How can a small helical binder fit a surface where nonpolar side chains and exposed backbone lie among polar and charged groups? Covering the nonpolar parts releases water, but any polar group buried with them needs a new partner. Here that surface belongs to a bacterial DUF4180 domain-containing protein.

Target sequence: MDRFDEIAGETVLFAAADGSPIAGPTDVADLIGEAFSREARTIVLPVARLDPRFLVLSSRIAGEVIQKFTNYGFRVVILGDVSTAAAGSEPLQAFIRESNRGEGLWFLDDEAGLRARLER

Starting binder, 74 residues: MSEREEVKEALRRLVEKGAYDQAFVALAFYFFGSDDPEEFRDFAYEVLGEEKRELIEELYERYKEFVEAIKAEQ

Structure prediction before any mutation:
């Protein structure tokens, strides 16, 4: 079940870890609707919810999905262990590093790290 | 609506709200993999106009650094 939490004065939507894999922008329509309904500013996608090819940059799945969220002004957080995918892809490593320097897309290990990042 | 038009609308909205990091992410993902990084800048000028020159050039410099960082890791 999707969950809302209040962190550092903003509403955050945590997508459920169980459910159909997110493999394209049509798979996130309900999440976008939920985020609007509660005025969430940040949407969290657990790694377990992602299609296995999501983090393969050449698949374009991540680009299309994340772009859908950012087009509506949401911050996107990929939450969980991406170390295996990153170890096999130098472009993904660089992408993660550069994304984490900004405020629109974060790759974070766990919810505690997210809370700390939002509070600073 | 085409993906291109969708991104144009998003860029206008995000810049109007001052959500510049989200604007960068939307543009960067749309143009990632392009052979010509100047397409990012040309698109931003097409949508935002010359009056946003300072913002556009800042976003474009960030995009060039982003692309170079990924390329250097290959």
């Amino acid at each position: 079940m999707d969950r809302f939490d209040e962190i550092a004065g903003e509403t955050v939507l945590f997508a459920a870890a169980d459910g159909s894999p997110i493999a394209g922008p049509t798979d996130v329509a309900d999440l976008i609707g939920e985020a609007f309904s509660r005025e969430a500013r940040t949407i969290v996608l657990p790694v377990a919810r992602l299609d296995p090819r999501f983090l393969v940059l050449s698949s374009r799945i991540a680009g299309e999905v994340i772009q859908k969220f950012t087009n509506y002004g949401f911050r996107v957080v990929i939450l969980g262990d991406v170390s295996t995918a990153a170890a096999g892809s130098e472009p993904l490593q660089a992408f993660i590093r550069e994304s984490n320097r900004g405020e629109g897309l974060w790759f974070l290990d766990d919810e505690a790290g997210l809370r700390a990042r939002l509070e600073r | 609506m085409s993906e291109r038009e969708e991104v144009k609308e998003a860029l206008r909205r995000l810049v109007e709200k001052g959500a510049y990091d989200q604007a960068f992410v939307a543009l960067a993902f749309y143009f990632f993999g392009s052979d010509d990084p100047e397409e990012f800048r040309d698109f931003a000028y097409e949508v935002l106009g010359e009056e946003k020159r300072e913002l556009i050039e800042e976003l474009y410099e960030r995009y060039k650094e982003f692309v170079e960082a990924i390329k250097a890791e290959q």

Every structure and binding outcome here is computed, and none is measured. Each step mutates the parent, meaning the best binder so far, and the variant replaces it only if predicted to bind better.

Q: Gln22, in binder helix 2, rests against target Gly73. Is Gln22 to Glu a predicted improvement?

A: No, a step backward, with no reliable binding pose. A charge beside the target's backbone may be costly to bury.

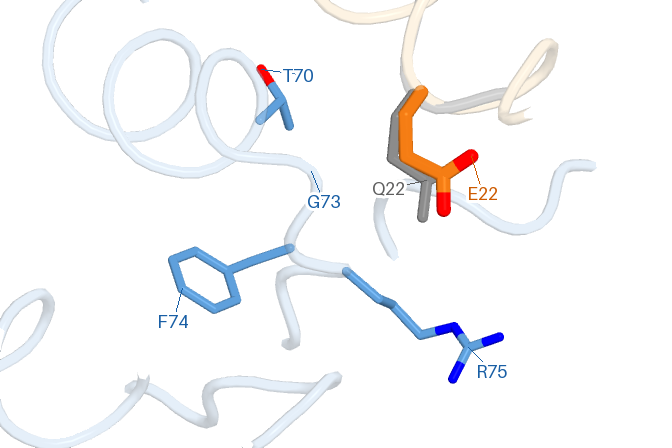
Gln22 to Glu, overlaid on the parent's pose near target Thr70 and Gly73, with the old side chain gray, the new one orange and target residues blue. These views use one predicted model apiece and draw its polar contacts as dashes; only those that persist from model to model count as bonds in the text.

Q: Phe66, in binder helix 4, packs against target Phe95 and Glu98. How is Phe66 to Ala classified?

A: Affinity-reducing, in the prediction. The pose becomes uncertain, probably because a methyl group cannot replace the ring against target Phe95.

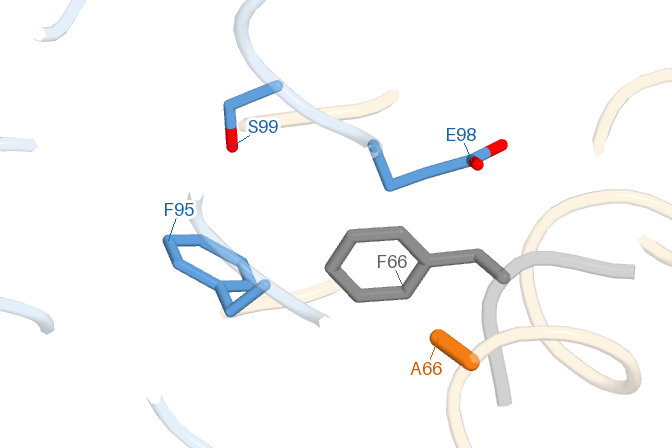
Phe66 to Ala beside target Phe95, Glu98 and Ser99.

Q: Binder Leu14 (helix 1) grazes target Thr70 and Gly73, while Ala26 (helix 2) grazes target Gln67, Thr70 and Asn71. What is the effect of Leu14 to Met with Ala26 to Leu?

A: Unfavourable: predicted binding suffers, and no convincing complex emerges. Leucine may crowd position 26, though either mutation could be responsible.

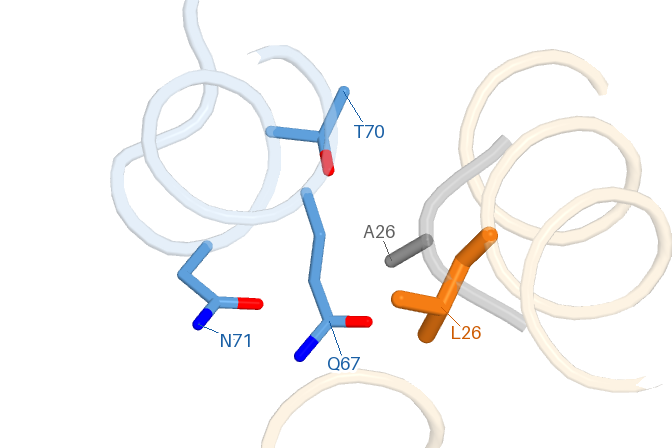
Ala26 to Leu beside target Gln67, Thr70 and Asn71.

Q: Binder Leu14 skims the target, loop residue Phe32 contacts target Leu57 and Arg60, and Ile70 (helix 4) meets target Pro91 and Ala94. Are Leu14 to Ile, Phe32 to Gly and Ile70 to Gln together better, worse or a tie?

A: Worse, as modelled, with no dependable pose. Removing nonpolar surface at two contact points is a plausible cause.

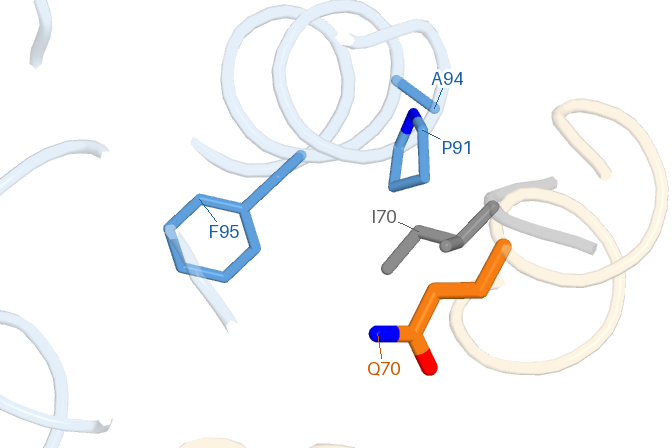
Ile70 to Gln, overlaid on the parent's pose near target Pro91, Ala94 and Phe95.

Q: Along binder helix 2, Asp21 hydrogen-bonds to the backbone of target Glu103, Val25 covers target Thr70 and Gly104, and Phe29 meets target Gly63, Ile66, Phe95 and Leu105. Do Asp21 to Phe, Val25 to Ala and Phe29 to Met improve on the parent?

A: No, predicted binding falls, and the binder's placement is unclear. Losing the aspartate's hydrogen bond or the valine's bulk could explain it.

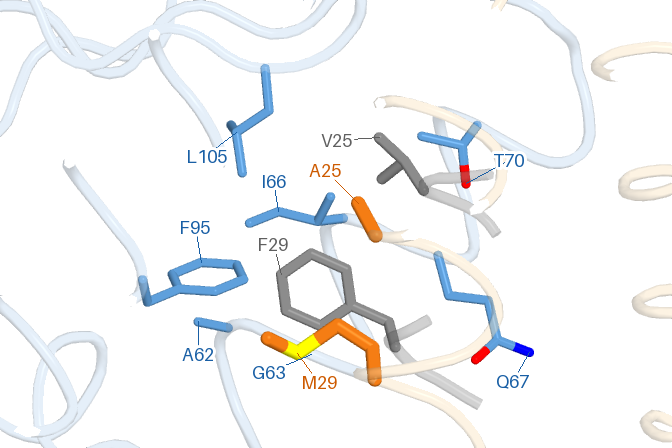
Phe29 to Met and Val25 to Ala near target Ile66, Thr70, Phe95 and Leu105.

Q: Binder Val7 (helix 1) brushes target Gln67 and Asn71, and Ala69 (helix 4) touches target Glu98. How is Val7 to Leu with Ala69 to Val classified?

A: Predicted neutral, so the parent stays. Leu7 remains marginal, Val69 adds target Ala94, and binder Phe32 leaves target Leu57. Gain and loss may cancel.

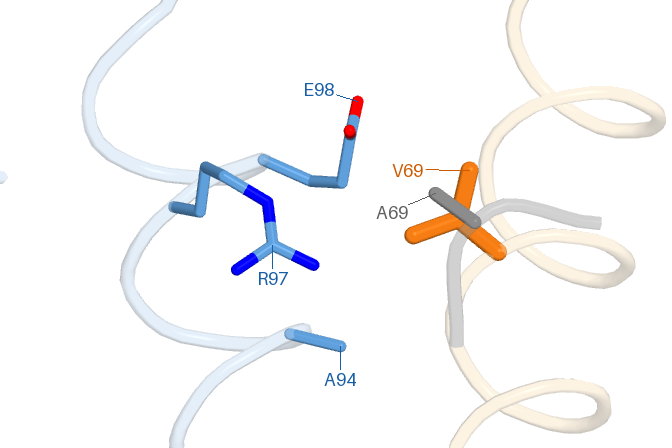
Ala69 to Val beside target Ala94, Arg97 and Glu98.

Q: Binder Phe29 sits against target Gly63, Ile66, Phe95 and Leu105. What does Phe29 to Met do alone?

A: It is strongly favourable: predicted binding improves greatly, and this becomes the parent. Met29 trades target Leu105 for Gln67, and its backbone hydrogen-bonds to target Arg60. Binder Glu3 also gains a hydrogen bond to target Gln67. A flexible chain probably fits here better than a rigid ring, which suggests that the earlier triple mutant suffers from its changes at 21 or 25.

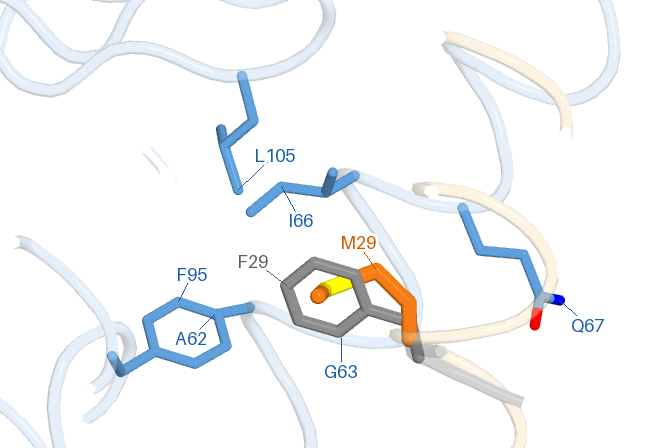
Phe29 to Met among target Gly63, Ile66, Gln67, Phe95 and Leu105.

Q: Binder Gln22 touches target Gly73, while Glu65 (helix 4) has no steady partner. Is Gln22 to Leu with Glu65 to Arg better, worse or a tie?

A: Better, by prediction, and both are carried forward. Leu22 covers target Thr70 and Gly73, and binder Met29 reaches target Leu105. Arg65 lies near the like-charged target Arg101. The added nonpolar packing may help, but either mutation could contribute.

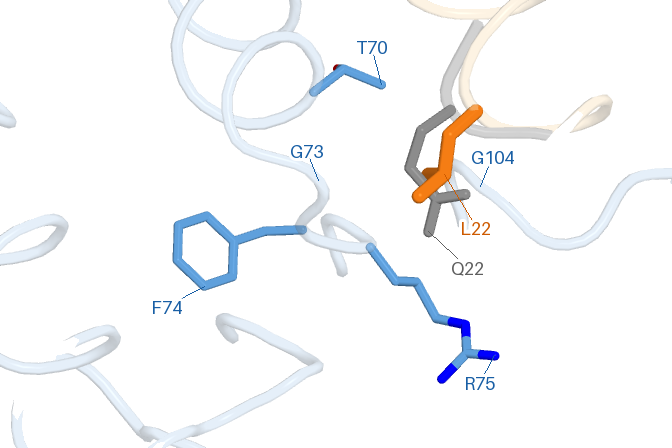
Gln22 to Leu beside target Thr70, Gly73 and Phe74.

Q: In binder helix 1, Glu6 forms a salt bridge with target Lys68, and Arg13 hydrogen-bonds to the backbone of target Asn71. Binder Val25 covers target Thr70, Gly104 and Leu105. Are Glu6 to Gln, Arg13 to Met and Val25 to Ile an improvement?

A: No, a large predicted step backward. Both polar links vanish, as does binder Glu3's hydrogen bond, and Ile25 and Met29 miss target Leu105. The loss of helix 1's polar anchors probably matters, though the bulkier isoleucine may too.

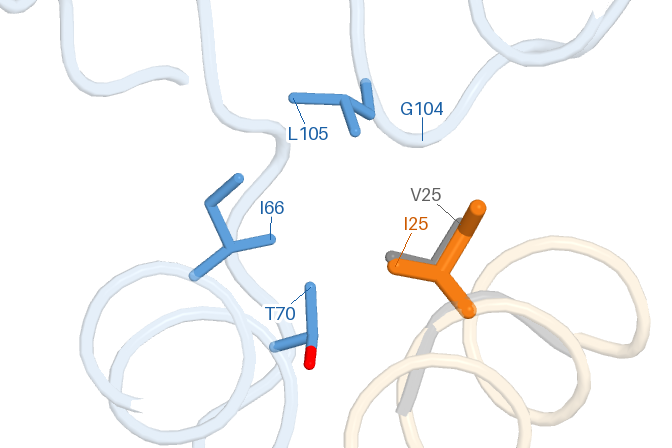
Val25 to Ile beside target Ile66, Thr70, Gly104 and Leu105.

Q: Binder Ala26 now rests on target Thr70, and Phe66 on target Phe95 and Glu98. How is Ala26 to Val with Phe66 to Ile classified?

A: Strongly affinity-reducing, as computed. Both keep their partners and new polar links appear, including Val26's backbone to target Gln67, but binder Glu6 loses its salt bridge. The contacts do not readily explain so large a drop.

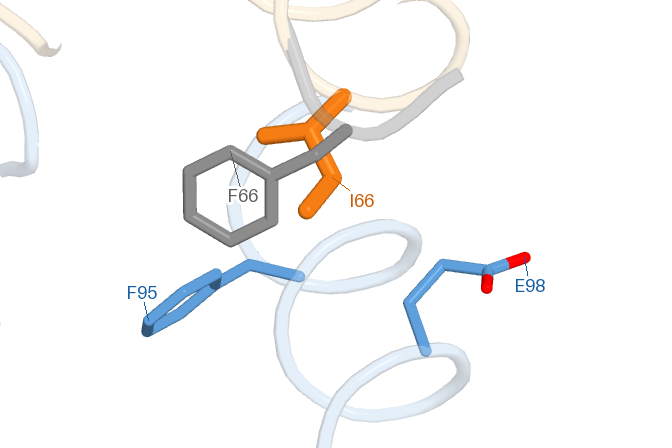
Phe66 to Ile near target Phe95 and Glu98, with the parent overlaid on the new pose.

Q: Binder Glu6 pairs with target Lys68, Ala10 (helix 1) touches target Asn71, and Ala26 touches target Thr70. What is the effect of Glu6 to Ala, Ala10 to Asn and Ala26 to Phe?

A: Very unfavourable: predicted binding suffers badly, leaving no trustworthy pose. Likely causes are the deleted charge and crowding where the alanines sat.

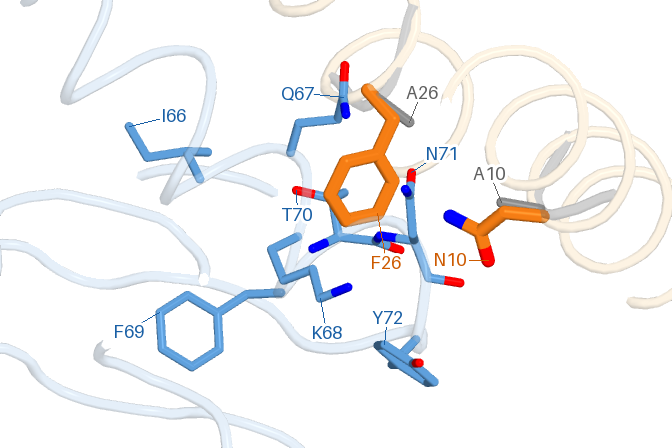
Ala26 to Phe and Ala10 to Asn, overlaid on the parent's pose near target Gln67, Thr70 and Asn71.

Q: Binder Leu22 covers target Thr70 and Gly73, Met29 occupies the patch around target Ile66, and Ala69 touches target Glu98. Are Leu22 to Val, Met29 to Leu and Ala69 to Pro better, worse or a tie?

A: Far worse, as modelled. Val22 adds target Phe74, Leu29 lacks the links to target Arg60 and Leu105, and Pro69 shifts to target Ala94. Proline may distort helix 4, and branched leucine may fit less well than methionine.

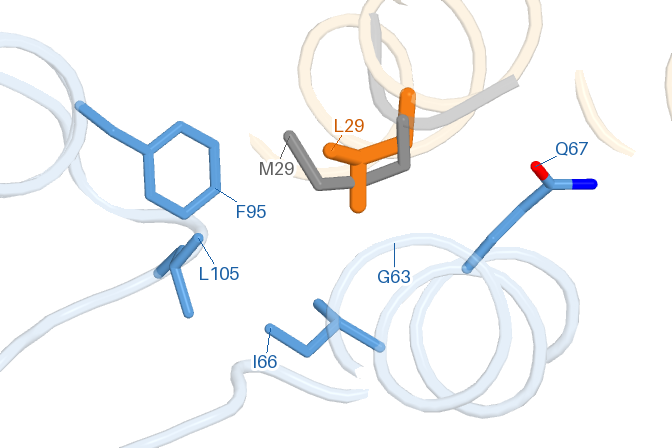
Met29 to Leu among target Gly63, Ile66, Gln67, Phe95 and Leu105.

Q: Binder Arg65 sits near target Arg101, another positive charge. Is Arg65 to Leu an improvement?

A: No, predicted binding weakens. Leu65 makes no lasting contact with the target. Relieving a repulsion would be expected to help, so the contacts leave this unexplained.

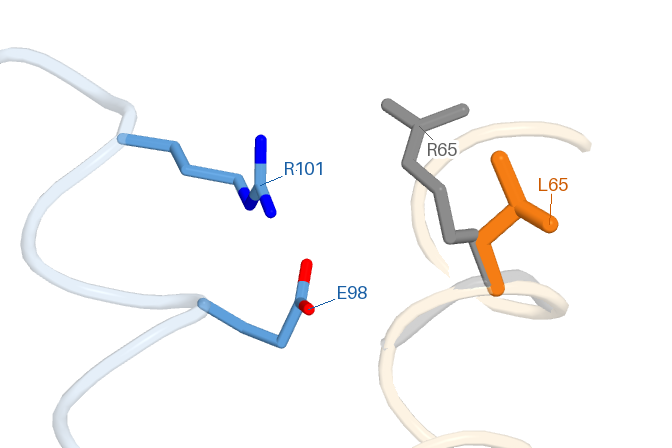
Arg65 to Leu near target Glu98 and Arg101.

Q: Binder Lys17 (helix 1) and Ala19 (the following loop) lack steady partners, while Ala26 touches target Thr70. How is the combination of Lys17 to Ser, Ala19 to Arg and Ala26 to Thr classified?

A: Affinity-enhancing, by prediction, and all three enter the parent. Thr26 hydrogen-bonds to target Thr70 and Asn71, including the latter's backbone. Arg19 bonds to the backbone of target Gly73 despite nearby target Arg41, while Ser17 stays unengaged. A small hydroxyl-bearing side chain plausibly suits this polar spot, though its contribution is not isolated.

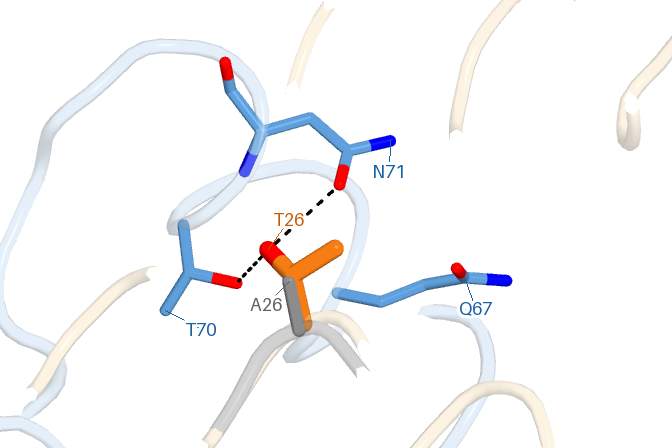
Ala26 to Thr beside target Gln67, Thr70 and Asn71.

Q: Binder Leu22 now covers target Thr70, Gly73, Phe74 and Gly104. Binder Glu73 (helix 4) touches target Glu90 and Pro91 and forms a salt bridge with target Arg97. What does Leu22 to Phe with Glu73 to Ile do?

A: It is unfavourable: modelled binding declines. Phe22 adds target Arg75, and Ile73 meets target Glu90 and Ala94. Losing the salt bridge may outweigh the extra packing.

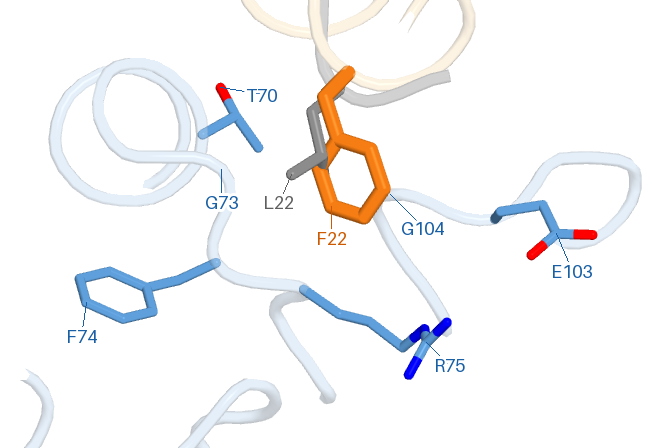
Leu22 to Phe beside target Thr70, Gly73, Phe74 and Arg75.

Q: Binder Arg19 bonds to target Gly73, Leu22 covers the patch around that glycine, and Ala69 touches target Glu98. Are Arg19 to Asp, Leu22 to His and Ala69 to Arg better, worse or a tie?

A: Far worse in the prediction, with no settled pose. Aspartate cannot donate arginine's hydrogen bond, and polar replacements at 22 and 69 may disturb packing.

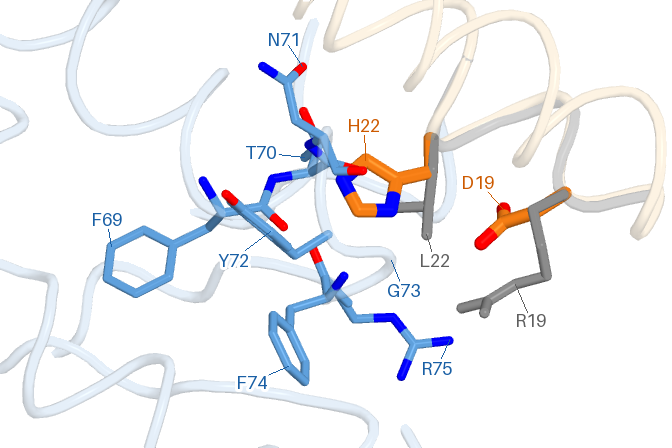
Leu22 to His and Arg19 to Asp, overlaid on the parent's pose near target Thr70, Gly73 and Phe74.

Q: Binder Ser17 has no steady partner, Val25 covers target Thr70, Gly104 and Leu105, and Met29 meets target Gly63, Ile66, Gln67 and Phe95. Do Ser17 to Lys, Val25 to Tyr and Met29 to Phe improve on the parent?

A: No, predicted binding drops sharply. Tyr25 bonds to the backbone of target Ser99 and Phe29 adds target Leu105, but binder Glu3 and Tyr30 lose target Gln67, and Phe32 loses target Leu57. The two rings may displace neighbouring contacts, consistent with methionine's earlier advantage.

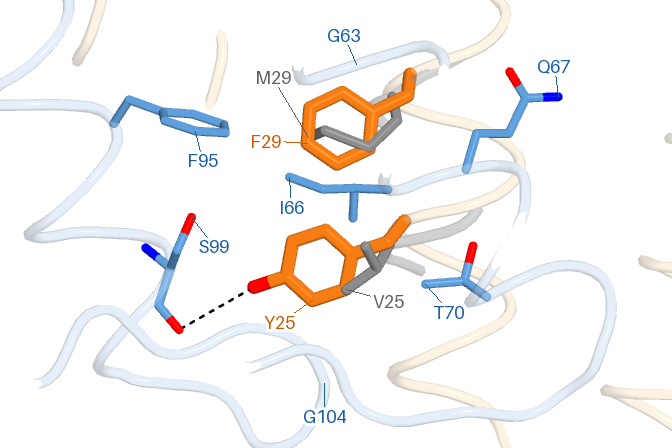
Met29 to Phe and Val25 to Tyr near target Ile66, Thr70, Phe95 and Ser99.

Q: Binder Tyr30 (helix 2) leans on target Gln67. How is Tyr30 to Leu classified?

A: Neutral for predicted affinity, so the parent stays. Leu30 only skims target Arg60 and Gln67, while binder Phe32 swaps target Leu57 for Arg60. The tyrosine's contact seems dispensable.

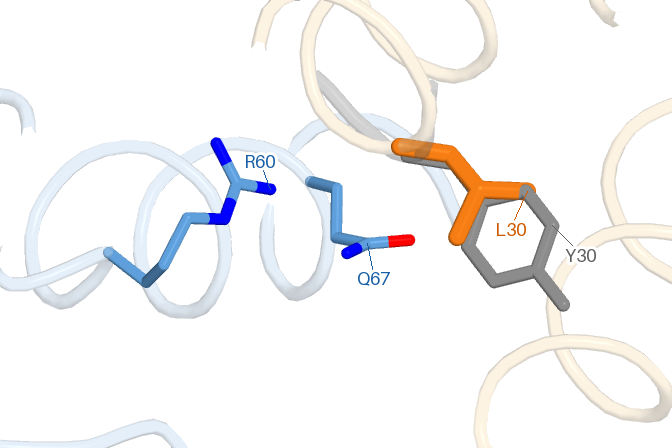
Tyr30 to Leu beside target Arg60 and Gln67.

The best design carries Lys17 to Ser, Ala19 to Arg, Gln22 to Leu, Ala26 to Thr, Phe29 to Met and Glu65 to Arg. It has a confidently modelled interface and is predicted to bind far better than the starting binder.

Final sequence: MSEREEVKEALRRLVESGRYDLAFVTLAMYFFGSDDPEEFRDFAYEVLGEEKRELIEELYERYKRFVEAIKAEQ

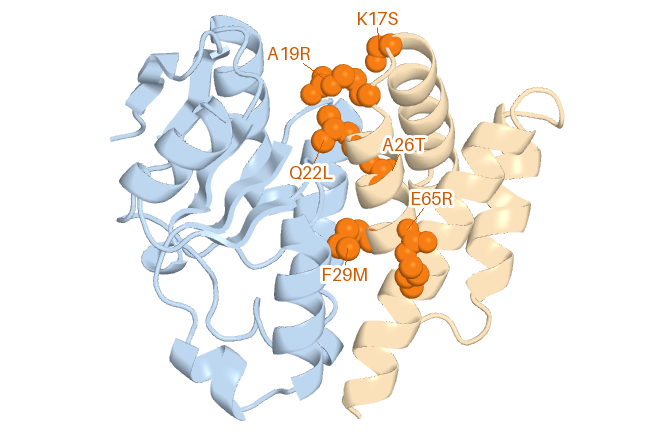
The final complex, with the target pale blue, the binder pale orange and side chains that differ from the start as orange spheres.

The predictions favor an interface centred on binder helix 2. The clearest preference is flexible methionine over phenylalanine at 29, against target Ile66 and Phe95. Combined mutations suggest leucine at 22, valine at 25 and a small hydrogen-bonding threonine at 26, all around target Thr70. In helix 4, they favor aromatic Phe66 on target Phe95, probably nonpolar Ile70 beside it, and arginine over leucine at 65 for reasons that remain unclear.

Around this core, the favored design keeps salt bridges from binder Glu6 and Glu73 to target Lys68 and Arg97, and hydrogen bonds from binder Arg13 and Arg19 to the target's backbone. The predictions argue against a negative charge at 22 or trimming Phe66 to alanine. With less certainty about individual causes, they also discourage bulky side chains at 25 and 26, proline in helix 4, and trading the outer polar links for nonpolar contact.